A minibinder against a Halobacterium proteinase inhibitor

The starting design was a 68-residue minibinder that laid one of its strands along a loop of its target, the intracellular proteinase inhibitor from Halobacterium. Every structure and binding outcome here was predicted by computation, and none was measured.

Target: MLDASVTASVVDGDLELAFTVRNTGDEPVECSFRDGQRVDAVAERDDDSERDADEVWRYGDGRLFSMALGTETIPTGGEATFDATWHDPDPGEYRVRVWLAATDADASAETRVSVA

Starting design: RRFRSVRFVDEDGNPWPEDIEAPTAAELLEAAARFPGAAGVFRFRKRDYDFLVELDADGNLRVIVRRR

The two are predicted to dock like this:
């Protein structure tokens, strides 16, 4: 069983995301990946309108990922942390979702962040 | 970091289709600066297209347009 969390912070104008996946189960969890991408993420504006669901940023766009199959094993009681950065985002309030880019495991988390 | 050369072709090795927005040299340089790897074959996503990026050990880059 995988449990996930994400923290977001602004460092030198960049939004830095730390995505943690924890194995709370009794067996190791093996995650398979089709390329070097380990996580993906989206950001949407988060204001009182409740209507703005447009994606303003996608982590997996504009990046190079190795074309190599991969696996990551999370041992029983262990965790893995994955980083993603949104370079120089415009000021605003955002809802950010991050998920594991595995083909055979699901883990996701969401957080809200204010960029000044 | 600098590339020795950058070529843009379609899957058959022909000149790049004009109606498809290519990754810019700046986008490729920035993307490459963010990974620790050397020569290899990579995926770059922009808009509706995935691009295959072949980087050799001499810094030559070949960008091949592919559909997502």
């Amino acid at each position: 069983m995988l449990d996930a969390s994400v923290t977001a912070s602004v460092v030198d104008g960049d939004l830095e995301l730390a995505f943690t996946v924890r194995n709370t189960g009794d067996e190791p969890v093996e995650c398979s990946f089709r390329d070097g991408q380990r996580v993906d993420a989206v950001a949407e504006r988060d204001d009182d309108s409740e209507r703005d669901a447009d994606e303003v940023w996608r982590y997996g766009d504009g990046r190079l990922f190795s074309m190599a199959l991969g696996t990551e094993t999370i041992p029983t009681g262990g965790e893995a942390t994955f980083d993603a950065t949104w370079h120089d985002p415009d000021p605003g309030e955002y809802r950010v979702r991050v998920w594991l880019a595995a083909t055979d495991a699901d883990a996701s988390a969401e957080t809200r962040v204010s960029v000044a | 970091r600098r590339f020795r050369s950058v070529r843009f072709v379609d899957e058959d090795g022909n000149p790049w289709p004009e109606d498809i927005e290519a990754p810019t040299a700046a986008e490729l340089l920035e993307a490459a600066a963010r990974f620790p790897g050397a020569a290899g074959v990579f995926r770059f996503r922009k808009r509706d297209y995935d691009f295959l990026v072949e980087l050799d050990a001499d810094g030559n880059l070949r960008v091949i347009v592919r559909r997502r």

In the binder's second strand, V41, R43 and R45 made backbone hydrogen bonds with target M67, F65 and G62, respectively. Target L64 sat among binder F42 and F44 from that strand, A31 from the helix, F35 from the following loop and V53 from the third strand. This design was the first template, the running best on which mutations were made.

Trial 1 combined R43→V and F44→T. R43 had formed a salt bridge with target D35 and a hydrogen bond with target Q37, while F44 lay against target G62, R63 and L64. The pair was predicted to impair binding. The binder could no longer be placed reliably, perhaps because these short side chains could not reach the same partners.

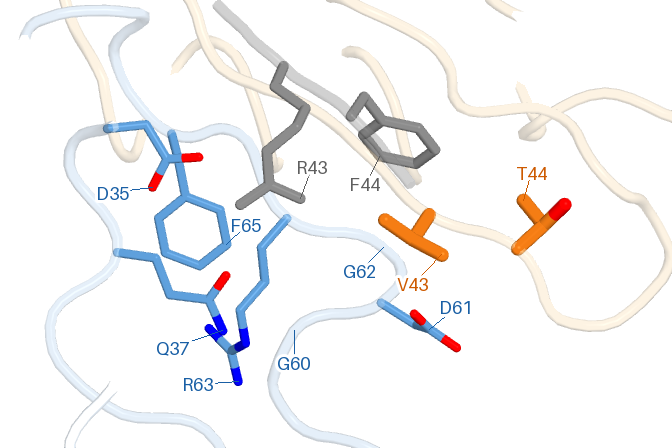
R43→V and F44→T overlaid on the earlier pose, with old side chains gray, new ones orange and target residues, including D35, Q37 and R63, blue. Throughout, dashed lines are the polar contacts of just the one model drawn; only those that persist from model to model count as bonds in the text.

Trial 2 made R43→K, at the partner of target D35 and Q37, and V53→W, beside target L64. The variant came out behind in the prediction, with an uncertain pose. Lysine keeps the charge but lacks arginine's forked hydrogen-bonding group, and tryptophan may have crowded the target leucine.

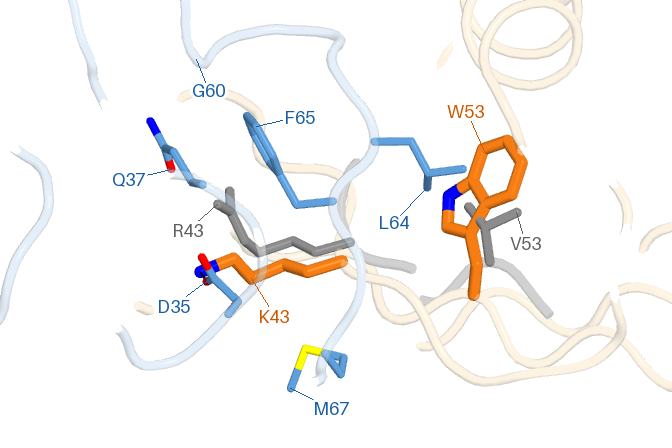
R43→K and V53→W with target D35, Q37 and L64.

Trial 3 introduced F44→Y and V53→F, both at residues touching target L64. Predicted binding was essentially unchanged, and the template stayed. Both new rings kept the old contacts and binder R34 now reached target L64, suggesting room for some extra bulk but little reward.

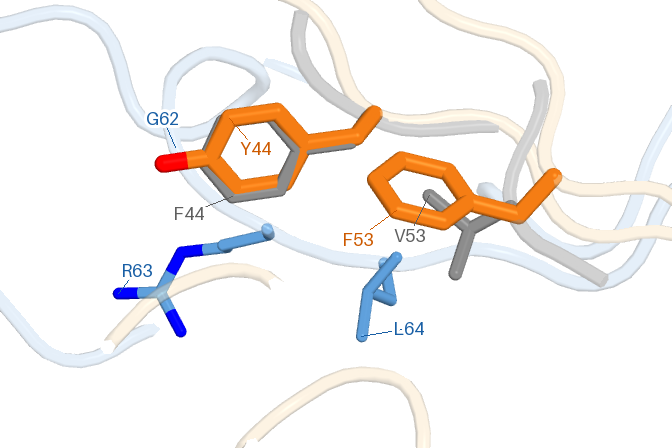
F44→Y and V53→F beside target G62, R63 and L64.

Trial 4 paired F35→Q with F42→Y. F35 had rested on target L64, and F42 on target L64, F65 and S66. This design was predicted to bind more tightly and became the template. Both replacements preserved those contacts, and Q35 added a hydrogen bond to the backbone of target L64. More polar side chains may suit a loop with accessible backbone, though either mutation could have been responsible.

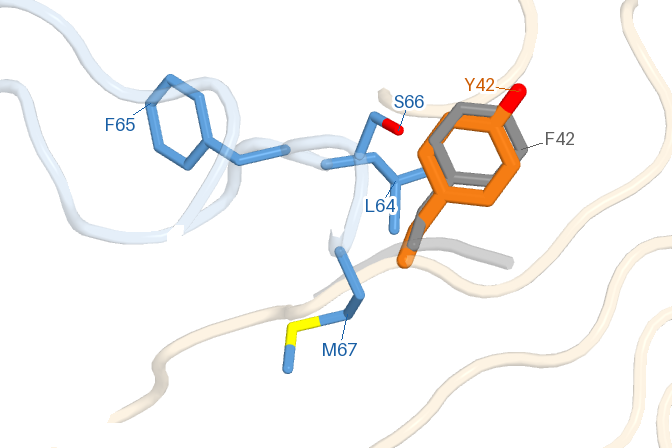
F42→Y beside target L64, F65 and S66.

Trial 5 rewrote the middle of the strand with Y42→L, R43→H and F44→N. The rings had flanked target L64, and the arginine had engaged target D35 and Q37. The mutations were expected to reduce affinity sharply. No reliable pose emerged, plausibly because aromatic packing and the salt bridge were removed together.

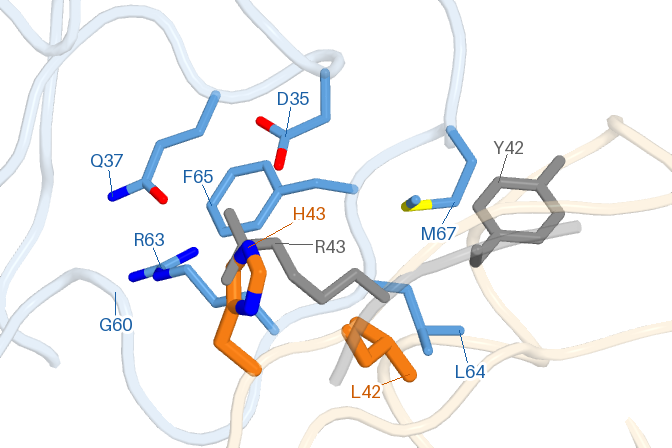
Y42→L and R43→H overlaid on the earlier pose, near target D35, Q37 and L64.

Trial 6 joined F44→Y to R67→E. F44 had contacted target G62 and L64, whereas binder R67, in the fourth strand, had no consistent partner on the target. The variant was superior by the score, and both mutations were kept. Y44 touched the same residues and E67 stayed free of the target, so their contacts did not explain the gain.

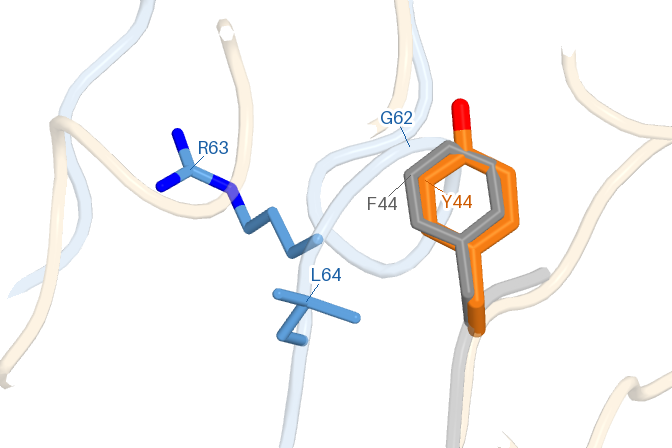
F44→Y with target G62, R63 and L64.

Trial 7 tested Y42→I and R45→K. Y42 had covered target L64 through S66. Besides its backbone bond, R45 in this template touched target D61 and formed a salt bridge with target D40, close to the like-charged target R58. Binding was predicted to be much weaker, and the placement was unresolved. Isoleucine may have been a poor substitute for a flat ring, or lysine for arginine's geometry.

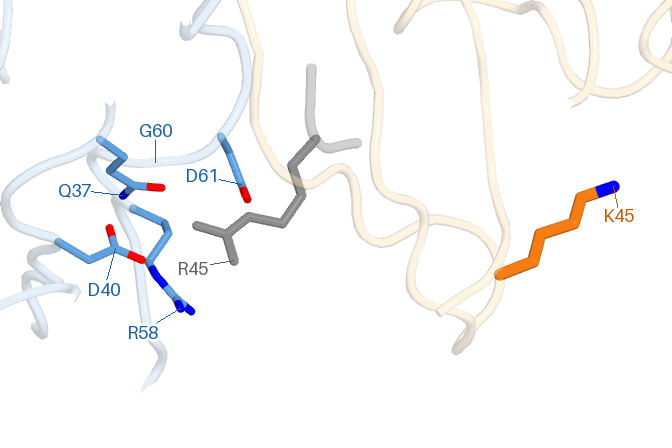
R45→K overlaid on the earlier pose, near target D40, R58 and D61.

Trial 8 brought together R34→E, Q35→D and Y42→F. R34 had leaned on target H87, Q35 had hydrogen-bonded to the backbone of target L64, and Y42 lay along the loop. The design fell far behind in the prediction, without a dependable pose. Aspartate lacks glutamine's hydrogen-bond donor, but the added negative charge or the missing hydroxyl could also have mattered.

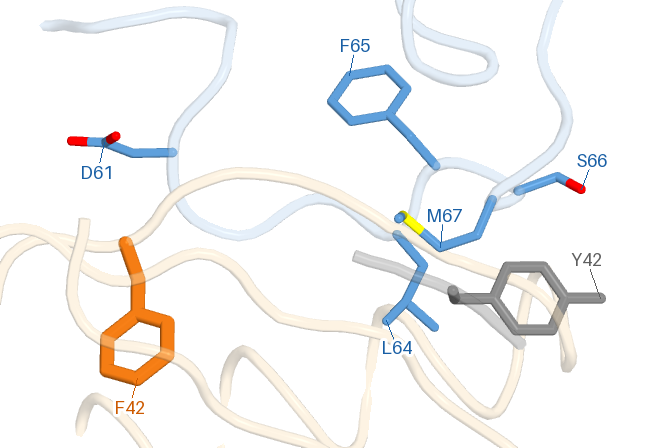
Y42→F overlaid on the earlier pose, near target L64, F65 and S66.

Trial 9 altered the helix with E30→D and A32→V. E30 had no lasting target contact, and A32 only grazed target L64. The pair was predicted to improve binding and was carried forward. V32 now packed against that leucine, probably filling space that alanine had left. Binder R43 gained packing with target F65, and binder R68 a salt bridge with target D61. Meanwhile binder R34 and V53 lost their contacts and Q35 its hydrogen bond, which was apparently dispensable.

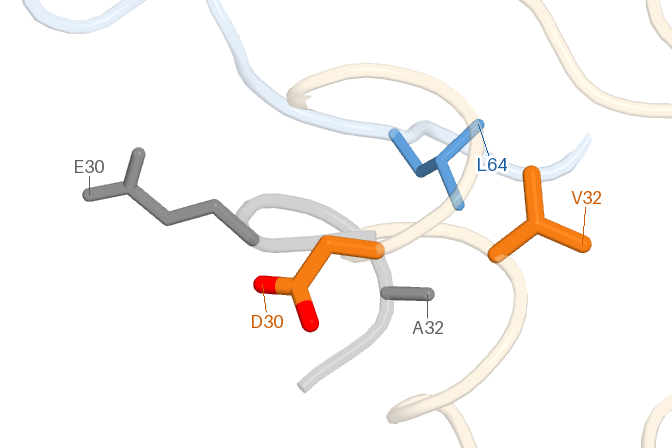
E30→D and A32→V with target L64.

Trial 10 made V41→I and Y42→V. V41 had met target M67 through backbone bonding and packing, next to the tyrosine's patch on target L64 through S66. The variant was far inferior by the score and could not be docked with confidence. Valine probably covered too little of the loop, although the larger residue at 41 may have contributed.

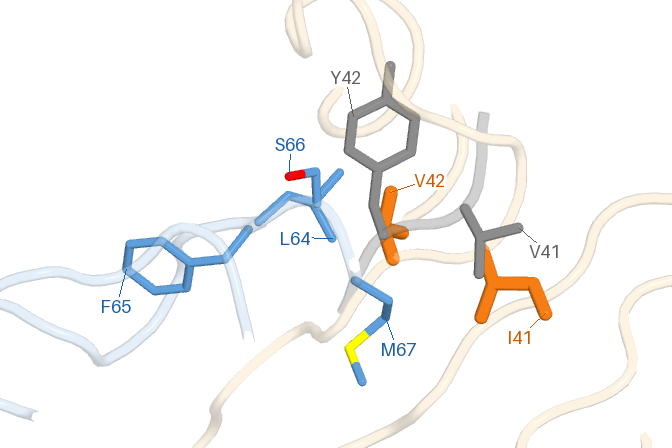
V41→I and Y42→V beside target L64 through M67.

Trial 11 coupled P17→D, in a binder loop without regular target contact, with Y42→F, against target L64 through S66. A large loss of affinity was predicted, and no clear pose remained. Suspicion fell on the tyrosine hydroxyl, since only that change lay at the interface.

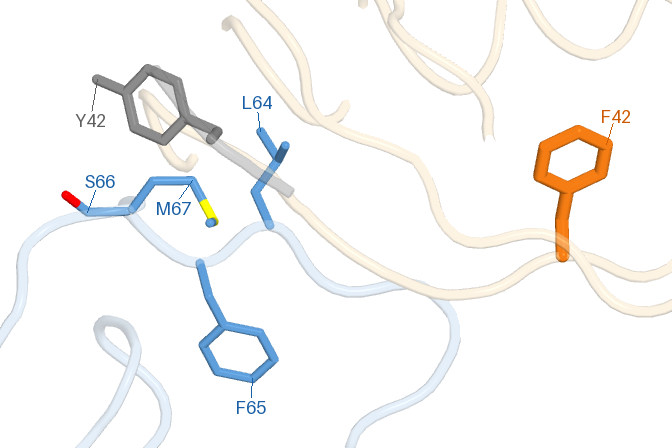
Y42→F on the earlier pose, with target L64 through M67.

Trial 12 comprised Y42→F, Y44→F and V53→F. The tyrosines had together spanned target G62 through S66, while V53 no longer held a contact. The set was predicted to impair binding severely, leaving the binder's position in doubt. A more hydrophobic face was apparently no replacement for the existing one.

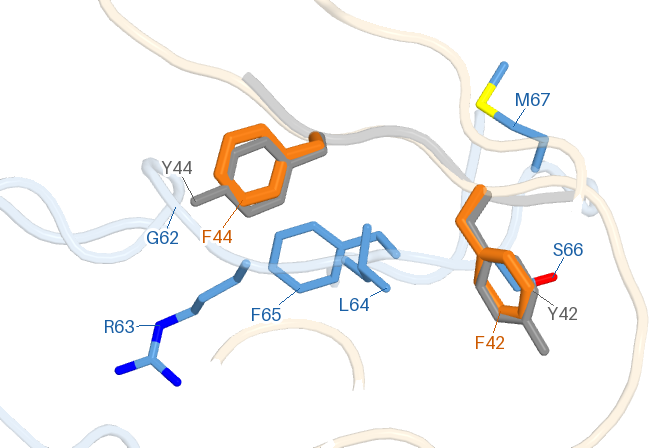
Y42→F and Y44→F along target G62 through M67.

Trial 13 combined A31→E, at a residue that just brushed target L64, with Y42→I, at the ring over target L64 through S66. It came out far behind in the prediction and had no settled pose. Losing the ring and putting a carboxylate near a leucine were both plausible costs.

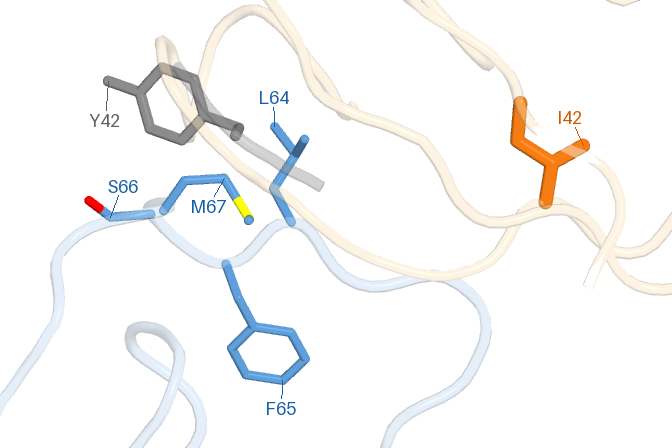
Y42→I on the earlier pose, with target L64, F65 and S66.

Trial 14 paired Y42→F, over the same stretch, with L52→T, at a third-strand residue touching target M67. This variant was predicted to bind much more weakly, and its placement was uncertain. Beyond the lost hydroxyl, threonine probably offered the methionine too little nonpolar surface.

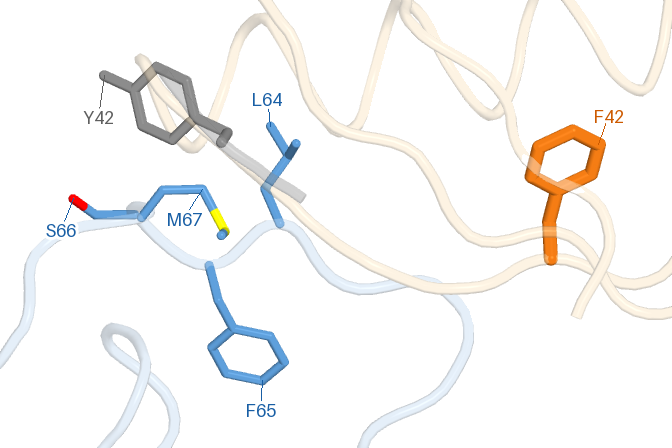
Y42→F on the earlier pose, beside target L64 through M67.

Trial 15 made A31→M, Y42→F and R45→E. A31 had skimmed target L64, Y42 had covered target L64 through S66, and the R45 backbone had bonded to target G62. The result was markedly inferior by the score. The binder adopted another pose, with M31 on target F65, F42 on target G62 and L64, and a backbone hydrogen bond from E45 to target D61. These contacts seemingly could not make up for the original arrangement.

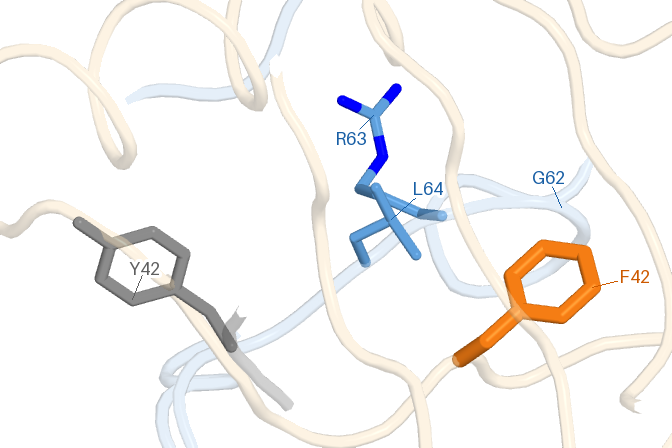
Y42→F with the old binder overlaid on the new pose, near target G62, R63 and L64.

Trial 16 introduced P17→D and A38→P in loops and P23→E in the helix, none at a residue in steady contact with the target. The mutations were expected to enhance affinity and entered the template. The new residues made no lasting contacts either, so the interface offered no explanation. An effect on the binder's fold or overall charge was possible.

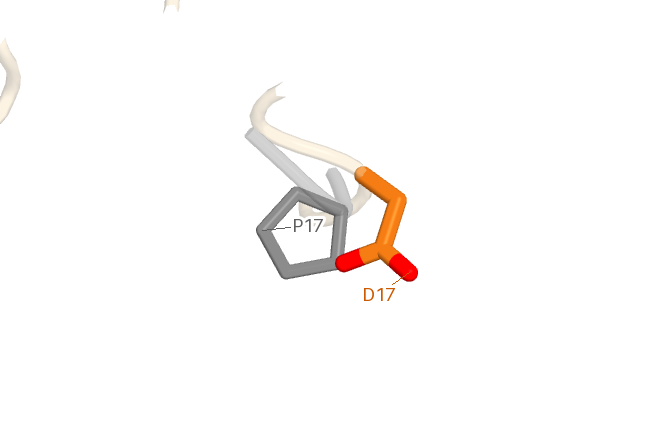
P17→D, with no target residue near enough to draw.

Trial 17 tested E21→I, at a loop position without a stable target contact, and Y42→F, against target L64 through S66. The variant was predicted to bind more weakly. F42 kept the tyrosine's partners and I21 found none, while binder R43 gained packing with target D35 and binder L52 lost target M67. Phenylalanine could therefore fit, as it had at the start, but the result again suggested a preference for tyrosine.

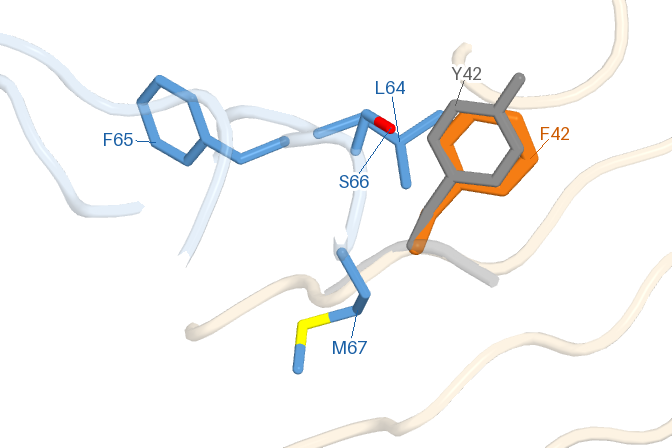
Y42→F beside target L64, F65, S66 and M67.

The best design was that of trial 16, carrying P17→D, P23→E, E30→D, A32→V, F35→Q, A38→P, F42→Y, F44→Y and R67→E. It came out far ahead of the start in the prediction, with a confidently modelled interface.

Final design: RRFRSVRFVDEDGNPWDEDIEAETAAELLDAVARQPGPAGVYRYRKRDYDFLVELDADGNLRVIVRER

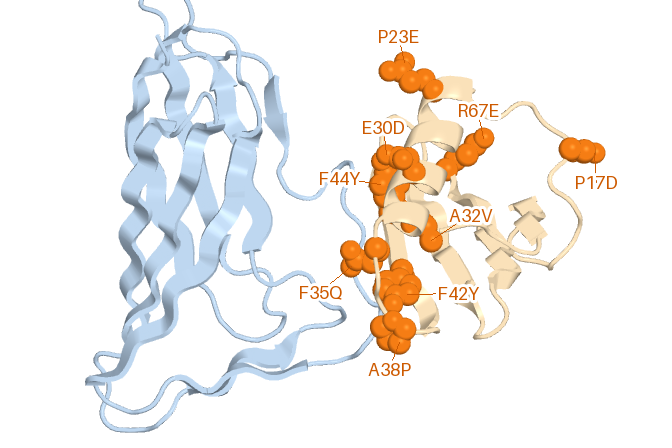
The final complex, with the target pale blue, the binder pale orange and side chains that differ from the start as orange spheres.

For this target, the predictions favored a binder strand whose backbone at 41, 43 and 45 pairs with the loop from target G62 to M67. They favored tyrosine at binder position 42, an aromatic ring at 44, and arginine at 43 to reach target D35 and Q37. Around that core, binder V32 and Q35 packed against target L64, binder V41 and L52 gave target M67 nonpolar company, and binder R68 paired with target D61.

The predictions argued against replacing R43, putting small polar residues at 44 or 52, or exchanging Y42 for phenylalanine or an aliphatic residue. Variants replacing R45 also fell behind, though they lost Y42 as well. No mutation was tried alone, so these preferences remained inferences, with tyrosine at 42 the most consistently supported.